Mutational analysis of an antibody Fv against a bacterial four-helix bundle protein

The target, a bacterial four-helix bundle protein, has the sequence: MCTLAEPSTLQKKAEIFLEKDVYPLLKNFPQSEKFSLSQEIKQSCFKLIRASVMANNLKVVKKRVEWLEEADAEKTLLLVLFGVARTQKYITQKKLL

The starting antibody Fv has the sequence: VH: QVQLVQSGAEVKKPGSSVKVSCKASGGRIKRYLISWVRQAPGQGLEWMGWILKVVAKPNYAQKFQGRVIITADESSNTAYMELNSLKSEDTAVYYCAKIRFLYDMETGKVNPSYMNIWGQGTMVTVSS VL: DIVLTQTPLSLPVSLGDQASISCRSSQSVVDSNGNTLLHWYLQKPGQSPKLLIYKVSNRFSGVPDRFSGSGSGTDFTLKISRVEAEDLGVYFCSQSAQSGTVTFGAGTKLELK

In silico complex, binder last:
């Protein structure tokens, strides 16, 4: 997700990413992060999915663009959070960012 | 929908410190990149530093390194800027602003982008 | 240490004039991802600065289409096709491409002749 994608594609990718990548990855995080870094990562994924759903379902182009900008903001925060996880060595450099 | 409301004007003596608050509503401050910018009377804008609470330490402009402390408190949903060892040159309006940020994949660092929401400003006057 | 040089520093106009404000950067303002991180703000008298244009040419929400931004590399321009009274104030360019830092130009005061 390095650029604004079509809303339907973005939603599908975000759902797959949460299900197939994020949840398995978080199993390796220490319990001390359960209500901190792990929670923030999940929350960003949920907000990314929500923004994608809103962009898919709204008819007004200006509103759809606003939700796509929100999705991009959540993706950016998520990349930062994975950067923190990598620095703490919870994940390897091979994991998707 | 997100709003930033700053604390009121302050008059300070040289050598003292000031701590300006910036309370967020409509969102969680820990998820925002909050920047501090000042403007001396009749002058331009001068960036001081920023904080992204969910991540690491604040980033300070070189000019203010050692004199400024930028923090954020999750429980009060408030960011703070403290400027120490005040001089008359520090007389200015101090703004907080929410920055849209980017992630630089090559450096692994947060890069600020544009400031889309600004607080109303806090006048700090330093006089004897 | 990116320096932004705005010209002119003062721009007297009549209402209805076209206005053009230049911002020149001492080095590239393109980040490693190819984003050109050059932005424009307007500060009206007694108000906080407000975003007009982000990433060279993108108008922020609510900004009239008489405002346009252009440029590349190190040379950037803000144009106002027909100046209105509400456009008066100080215009600042800003860059955020140097890792972790923000700088502002000195400002251009758009004022009536």
């Amino acid at each position: 997700m390095c650029t604004l994608a079509e809303p339907s594609t973005l939603q599908k990718k975000a759902e797959i990413f949460l299900e197939k990548d994020v949840y398995p990855l978080l199993k390796n995080f220490p319990q001390s992060e359960k209500f901190s870094l792990s929670q923030e990562i999940k929350q960003s994924c949920f907000k990314l999915i929500r923004a994608s759903v809103m962009a898919n379902n709204l008819k007004v182009v200006k509103k759809r663009v606003e939700w796509l900008e929100e999705a991009d903001a959540e993706k950016t925060l998520l990349l930062v959070l994975f950067g923190v996880a990598r620095t703490q060595k919870y994940i390897t450099q091979k994991k998707l960012l | 929908q997100v709003q930033l409301v700053q604390s009121g004007a302050e008059v300070k003596k040289p050598g003292s410190s000031v701590k300006v608050s910036c309370k967020a509503s409509g969102g969680r401050i820990k998820r925002y990149l909050i920047s501090w910018v000042r403007q001396a009377p009749g002058q331009g804008l001068e960036w001081m530093g920023w904080i992204l609470k969910v991540v690491a330490k604040p980033n300070y402009a070189q000019k203010f390194q050692g004199r400024v402390i930028i923090t954020a408190d999750e429980s009060s949903n408030t960011a703070y800027m403290e400027l120490n060892s005040l001089k008359s040159e520090d007389t200015a309006v101090y703004y907080c602003a929410k920055i849209r940020f980017l992630y630089d994949m090559e450096t692994g660092k947060v890069n600020p982008s544009y400031m889309n929401i600004w607080g109303q400003g806090t006048m700090v006057t330093v006089s004897s | 240490d990116i320096v932004l040089t705005q010209t002119p520093l003062s721009l007297p106009v009549s209402l209805g004039d076209q206005a053009s404000i230049s911002c020149r950067s001492s080095q590239s303002v393109v980040d490693s991802n190819g984003n050109t991180l050059l932005h424009w703000y307007l500060q009206k008298p007694g108000q906080s600065p407000k975003l007009l244009i982000y990433k060279v040419s993108n108008r922020f929400s609510g900004v009239p289409d008489r405002f346009s931004g252009s440029g590349s590399g190190t040379d950037f321009t803000l144009k106002i096709s027909r100046v209105e009274a509400e456009d008066l104030g100080v215009y600042f360019c800003s860059q955020s491409a140097q890792s972790g830092t923000v700088t502002f130009g000195a400002g251009t005061k758009l004022e009536l002749k």

The site is a helical surface where a hydrophobic patch (Leu77, Leu79, Val80, Leu81, Val84) lies beside Thr76 and a mainly acidic group of charges (Glu40, Lys47, Glu69, Asp72, Glu74). The starting design meets it through the heavy-chain CDR loops. Antibody residues carry H: or L: for the heavy or light chain and are numbered sequentially along each; target residues have no prefix. All structures and mutational effects are inferred from computational prediction, and none is measured.

1. In H:Y32L+H:V110L, H:Tyr32 of CDR-H1 starts without a stable contact, while H:Val110 of CDR-H3 rests against Val80. Assessed against the target, the variant shows a predicted loss in affinity. H:Leu110 still meets Val80 and H:Leu32 remains uninvolved, so the contacts do not explain the loss. The starting design is retained.

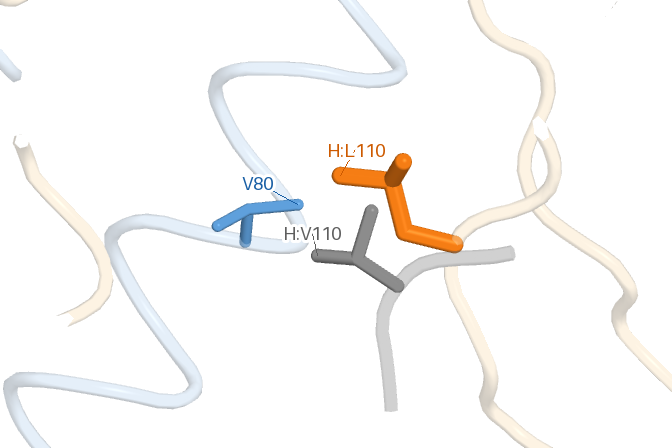
H:V110L beside Val80, with the old side chain gray, the new one orange and target residues blue. Here and below, any dashes link polar atoms that lie close in one sampled model; the discussion ignores those that don't recur across predictions.

2. H:K57M+H:R100K+H:F101Y alters the non-contacting H:Lys57 of CDR-H2 and two CDR-H3 residues: H:Arg100, which pairs with Glu69 and Asp72 and lies against Ala73, and H:Phe101, which covers Thr76, Leu77 and Val80. The mutations make predicted binding stronger. H:Lys100 keeps only the Asp72 salt bridge, H:Tyr101 keeps only Thr76, and H:Met57 makes no lasting contact. These sparser contacts do not account for the gain, but all three mutations are carried forward.

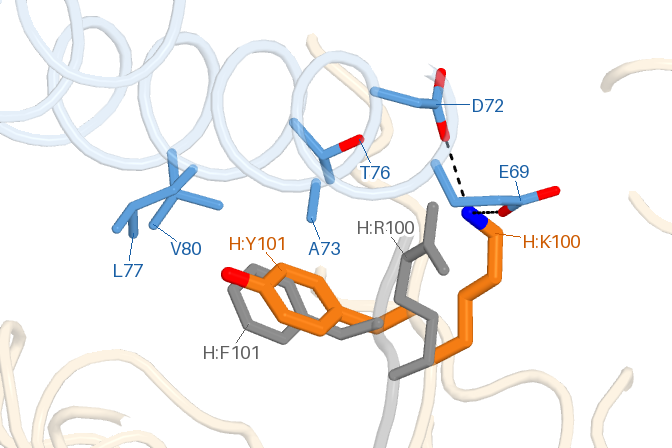
H:R100K+H:F101Y with Glu69, Asp72, Ala73, Thr76, Leu77 and Val80.

3. H:L52K+H:V54T+H:L102F replaces H:Leu52 and H:Val54 of CDR-H2, which respectively graze Val80 and lean on Glu40, and H:Leu102, which brushes Thr76. The substitutions greatly reduce predicted affinity. No reliable pose emerges; placing charged and polar groups near the hydrophobic patch may be costly, as may the larger residue at H:102.

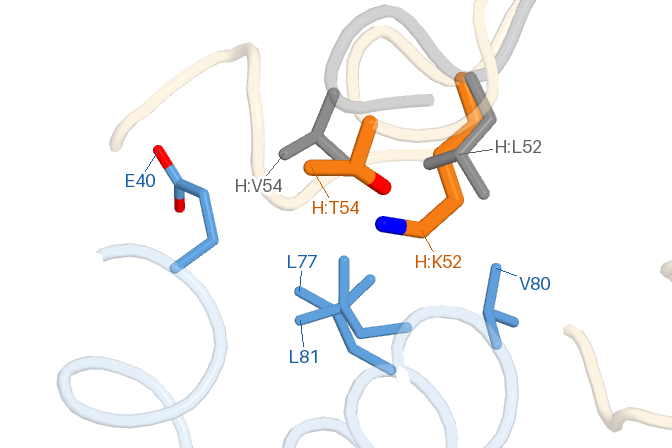
H:L52K+H:V54T overlaid on the earlier design's pose, with Glu40, Leu77, Val80 and Leu81.

4. H:V55W+H:Y103F changes H:Val55, seated on Val80 and Val84, and H:Tyr103, seated on Leu79 and Val80. With this pair, modelled binding goes down sharply. The antibody cannot be placed with confidence. Tryptophan may be too bulky for the space valine fills, or the tyrosine hydroxyl may matter.

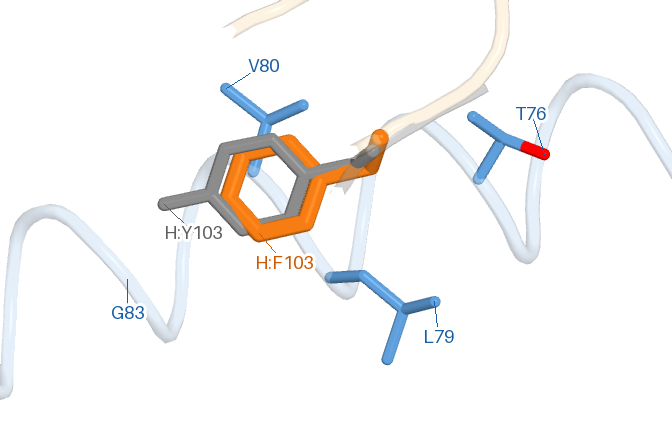
H:Y103F overlaid on the earlier design's pose, with Thr76, Leu79, Val80 and Gly83.

5. H:R31T+H:K100R+H:Y101M removes H:Arg31 of CDR-H1, which forms salt bridges with Glu40 and Glu74, hydrogen-bonds to Ser44 and lies along Lys47 and Leu77. It also replaces the partners of Asp72 and Thr76. The variant shows essentially no change in predicted affinity and is not adopted. H:Thr31 retains only Leu77, but H:Arg100 bridges Glu69 and Asp72, and H:Met101 spreads over Thr76, Leu77 and Val80. Gains in CDR-H3 may offset losses in CDR-H1.

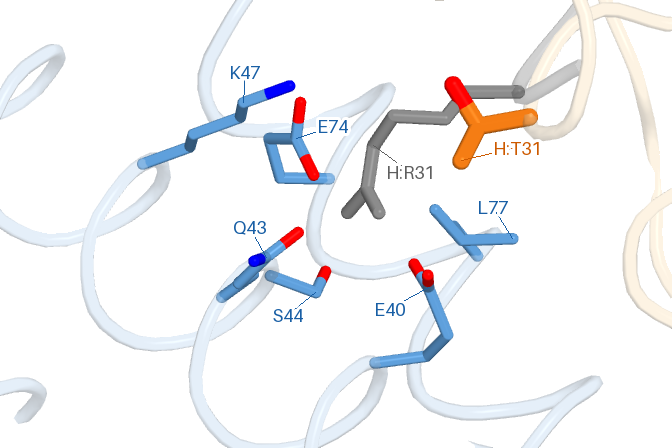
H:R31T with Glu40, Ser44, Lys47, Glu74 and Leu77.

6. H:R31E+H:Y101L+H:Y103G reverses the charge facing Glu40 and Glu74 and removes the rings that cover Thr76, Leu79 and Val80. This makes computed binding weaker. The pose shifts, and H:Glu31 pairs with Lys47 but sits near the like-charged Glu74. H:Leu101 and H:Gly103 only skim the surface, while H:Val110 settles on Thr76 and Leu79. Repulsion and lost aromatic packing are both plausible causes.

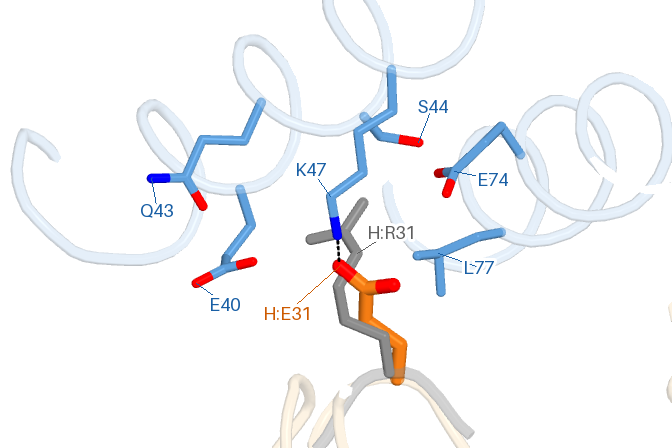
H:R31E with Glu40, Ser44, Lys47, Glu74 and Leu77.

7. H:R31L+H:V55L+H:Y101D exchanges the same salt-bridging arginine, the valine on Val80 and Val84, and the tyrosine on Thr76. The substitutions strongly reduce expected affinity, leaving no dependable pose. Leucine cannot pair with the glutamates, and aspartate brings negative charge to an already acidic site; either could contribute.

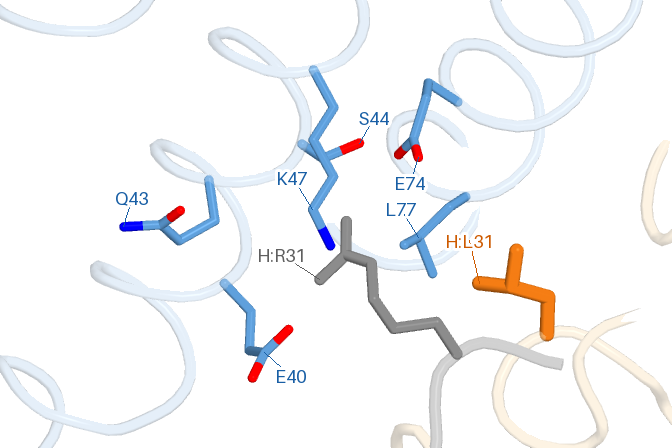
H:R31L with Glu40, Ser44, Lys47, Glu74 and Leu77.

8. H:A56S+H:P58T changes two CDR-H2 residues that have no persistent contact with the target. Here predicted binding goes up. Neither H:Ser56 nor H:Thr58 gains a contact, so the effect may be indirect, perhaps through a loop that settles differently without proline. Both mutations join the best design so far.

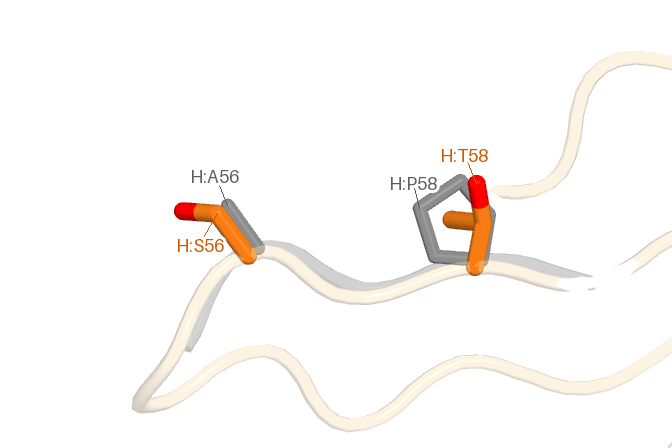
H:A56S+H:P58T, with no target residue near enough to be drawn.

9. H:G108V+H:Y114A alters two CDR-H3 residues that likewise lack stable contacts. Against the target, the variant shows a loss in computed affinity. H:Val108 grazes Thr87, while the salt bridge from H:Lys100 to Asp72 and a backbone hydrogen bond between H:Met105 and Arg86 disappear. The original glycine or tyrosine may help shape the loop for its neighbours.

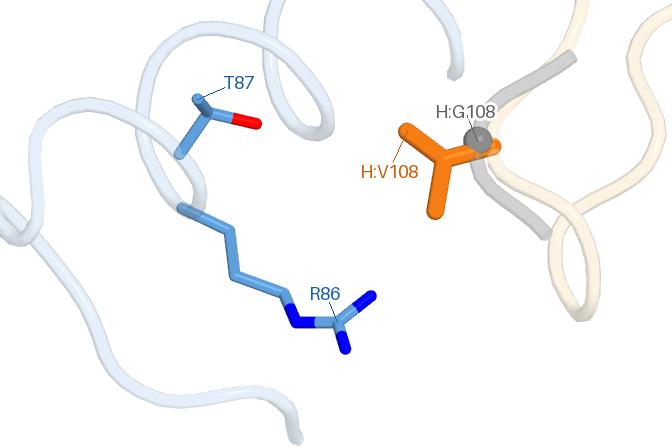
H:G108V with Arg86 and Thr87.

10. H:V54A+H:L102P+L:Y54F modifies H:Val54 against Glu40, H:Leu102 at the edge of Thr76, and the non-contacting framework residue L:Tyr54. The combination makes predicted binding much weaker. The pose is too uncertain to interpret, although alanine offers less packing surface and proline could distort CDR-H3.

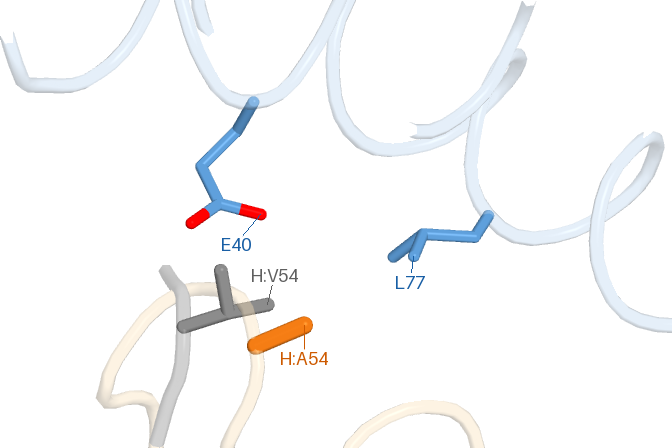
H:V54A with Glu40 and Leu77.

11. H:Y101W+L:Y54L enlarges the ring on Thr76 and replaces the same framework tyrosine. The substitutions greatly reduce modelled affinity. H:Trp101 reaches Thr76, Leu77 and Val80, but H:Tyr103 loses its contact with Gly83, the Arg86 hydrogen bond breaks, and the antibody's H:Glu74 approaches the like-charged Glu40. The larger ring may displace its neighbours, though the framework change could also be responsible.

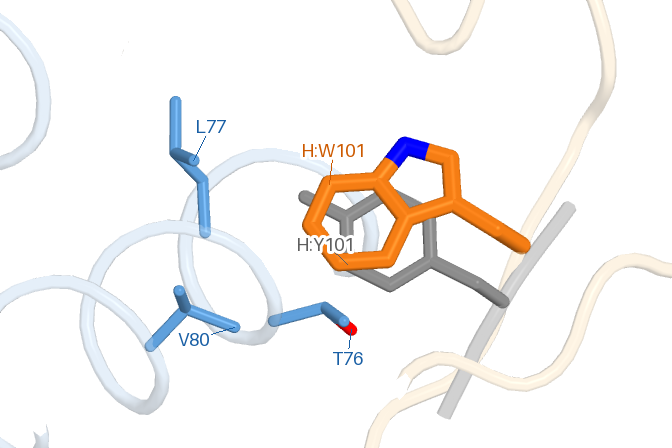
H:Y101W with Thr76, Leu77 and Val80.

12. H:M57V+H:K100A+H:Y101V shortens H:Met57, now lightly touching Val80 and Val84, along with the partners of Asp72 and Thr76. Predicted binding goes down steeply. H:Val101 keeps Thr76, but H:Val57 and H:Ala100 make no stable contact, and the Gly83 and Arg86 contacts are again lost. Removing the positive charge opposite Asp72 is a likely contributor.

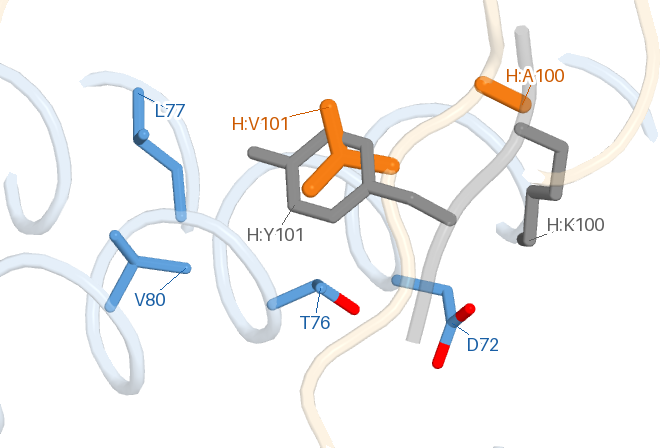
H:K100A+H:Y101V with Asp72, Thr76, Leu77 and Val80.

13. H:R28S+H:L102G+H:M105V replaces the non-contacting H:Arg28 of CDR-H1, H:Leu102 beside Thr76, and H:Met105, which lies on Leu79 and makes the Arg86 hydrogen bond. The variant shows a predicted gain in affinity. H:Ser28 remains free, H:Gly102 brushes Thr76, H:Val105 just reaches Lys94, and H:Tyr103 leaves Gly83. The contacts do not explain the gain, though glycine might ease strain in the loop. All three mutations are kept.

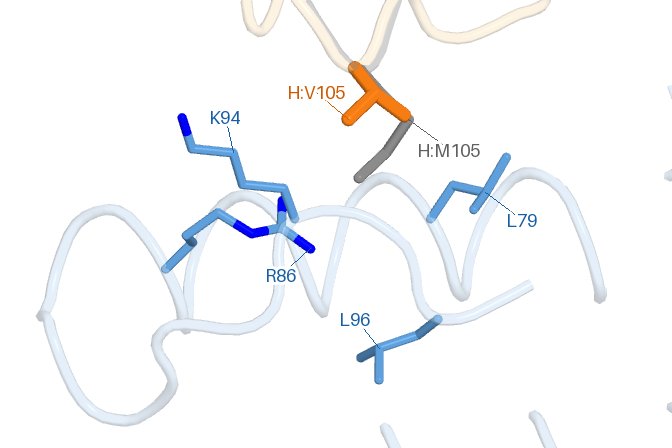
H:M105V with Leu79, Arg86, Lys94 and Leu96.

14. H:K30W+H:R31L+H:Y101Q replaces H:Lys30, now paired with Glu40, H:Arg31, paired with Glu40 and Glu74, and the tyrosine on Thr76. This makes expected binding far weaker, and no trustworthy pose results. The loss of both basic partners for the glutamates probably contributes.

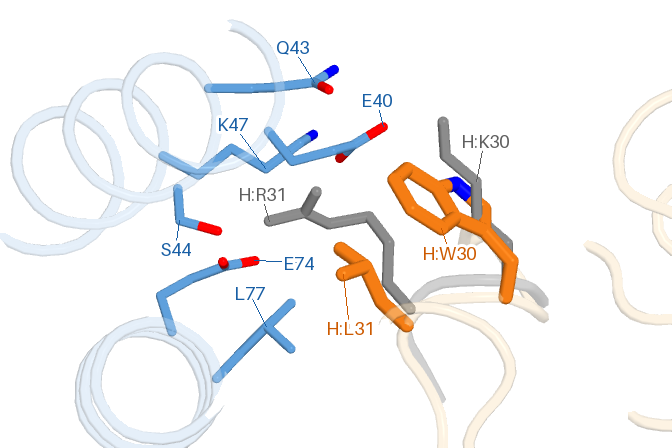
H:K30W+H:R31L overlaid on the earlier design's pose, with Glu40, Ser44, Lys47, Glu74 and Leu77.

15. H:R31M+H:Y101L+H:G102N changes the arginine between Glu40 and Glu74 and both residues next to Thr76. The substitutions sharply reduce predicted affinity. H:Met31 retains only Leu77, H:Leu101 covers Thr76, Leu77 and Val80, and H:Asn102 grazes Thr76. The added hydrophobic contact apparently fails to compensate for losing the salt bridges, the glycine, or both.

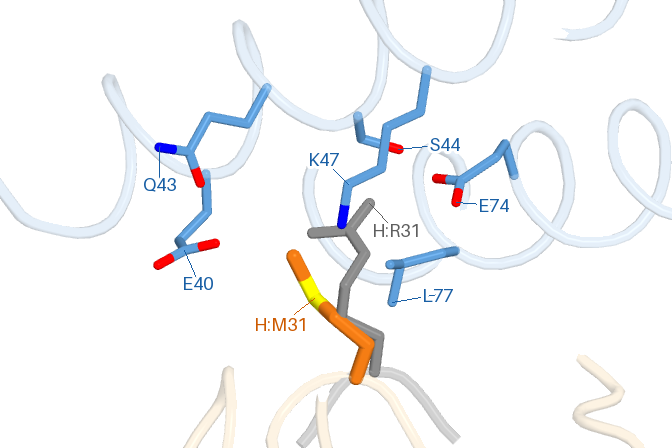
H:R31M with Glu40, Ser44, Lys47, Glu74 and Leu77.

The best design overall is variant 13, which carries H:R28S+H:A56S+H:K57M+H:P58T+H:R100K+H:F101Y+H:L102G+H:M105V. Its interface is modelled with confidence, and it is predicted to bind far better than the starting design.

Its sequence is: VH: QVQLVQSGAEVKKPGSSVKVSCKASGGSIKRYLISWVRQAPGQGLEWMGWILKVVSMTNYAQKFQGRVIITADESSNTAYMELNSLKSEDTAVYYCAKIKYGYDVETGKVNPSYMNIWGQGTMVTVSS VL: DIVLTQTPLSLPVSLGDQASISCRSSQSVVDSNGNTLLHWYLQKPGQSPKLLIYKVSNRFSGVPDRFSGSGSGTDFTLKISRVEAEDLGVYFCSQSAQSGTVTFGAGTKLELK

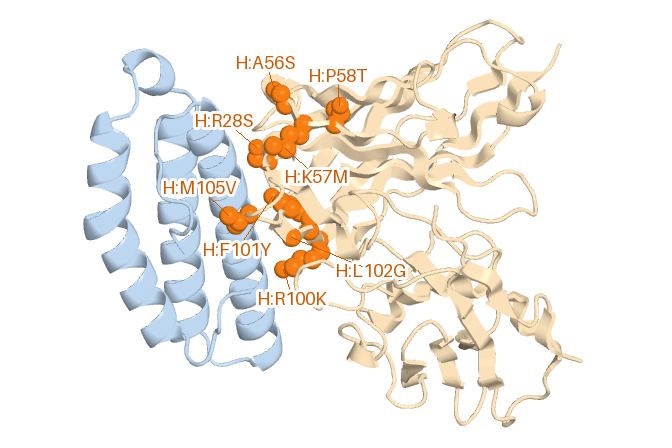
The final complex, with the target pale blue, the antibody pale orange and side chains that differ from the start as orange spheres.

The predictions favor positive charge opposite both acidic regions: H:Lys30 and H:Arg31 at Glu40 and Glu74, and lysine or arginine at H:100 facing Glu69 and Asp72. They favor modest aliphatic side chains in CDR-H2, with H:Val54 against Glu40, H:Val55 on Val80 and Val84, and H:Met57 on Val80. In CDR-H3 they favor H:Tyr101 on Thr76 and H:Tyr103 on Leu79 and Val80, with glycine between them. Small polar residues at H:56 and H:58 appear to help without contacting the target.

Because every variant combines mutations, each preference is tentative. The predictions argue against acidic or hydrophobic residues at H:31, where threonine is tolerated only in a variant that also changes CDR-H3. They also discourage removing the charge at H:100, enlarging H:55, and adding polarity at H:52 and H:54. Broader contact from H:101 is not in itself a goal, since no variant that extends it across Leu77 and Val80 improves predicted binding.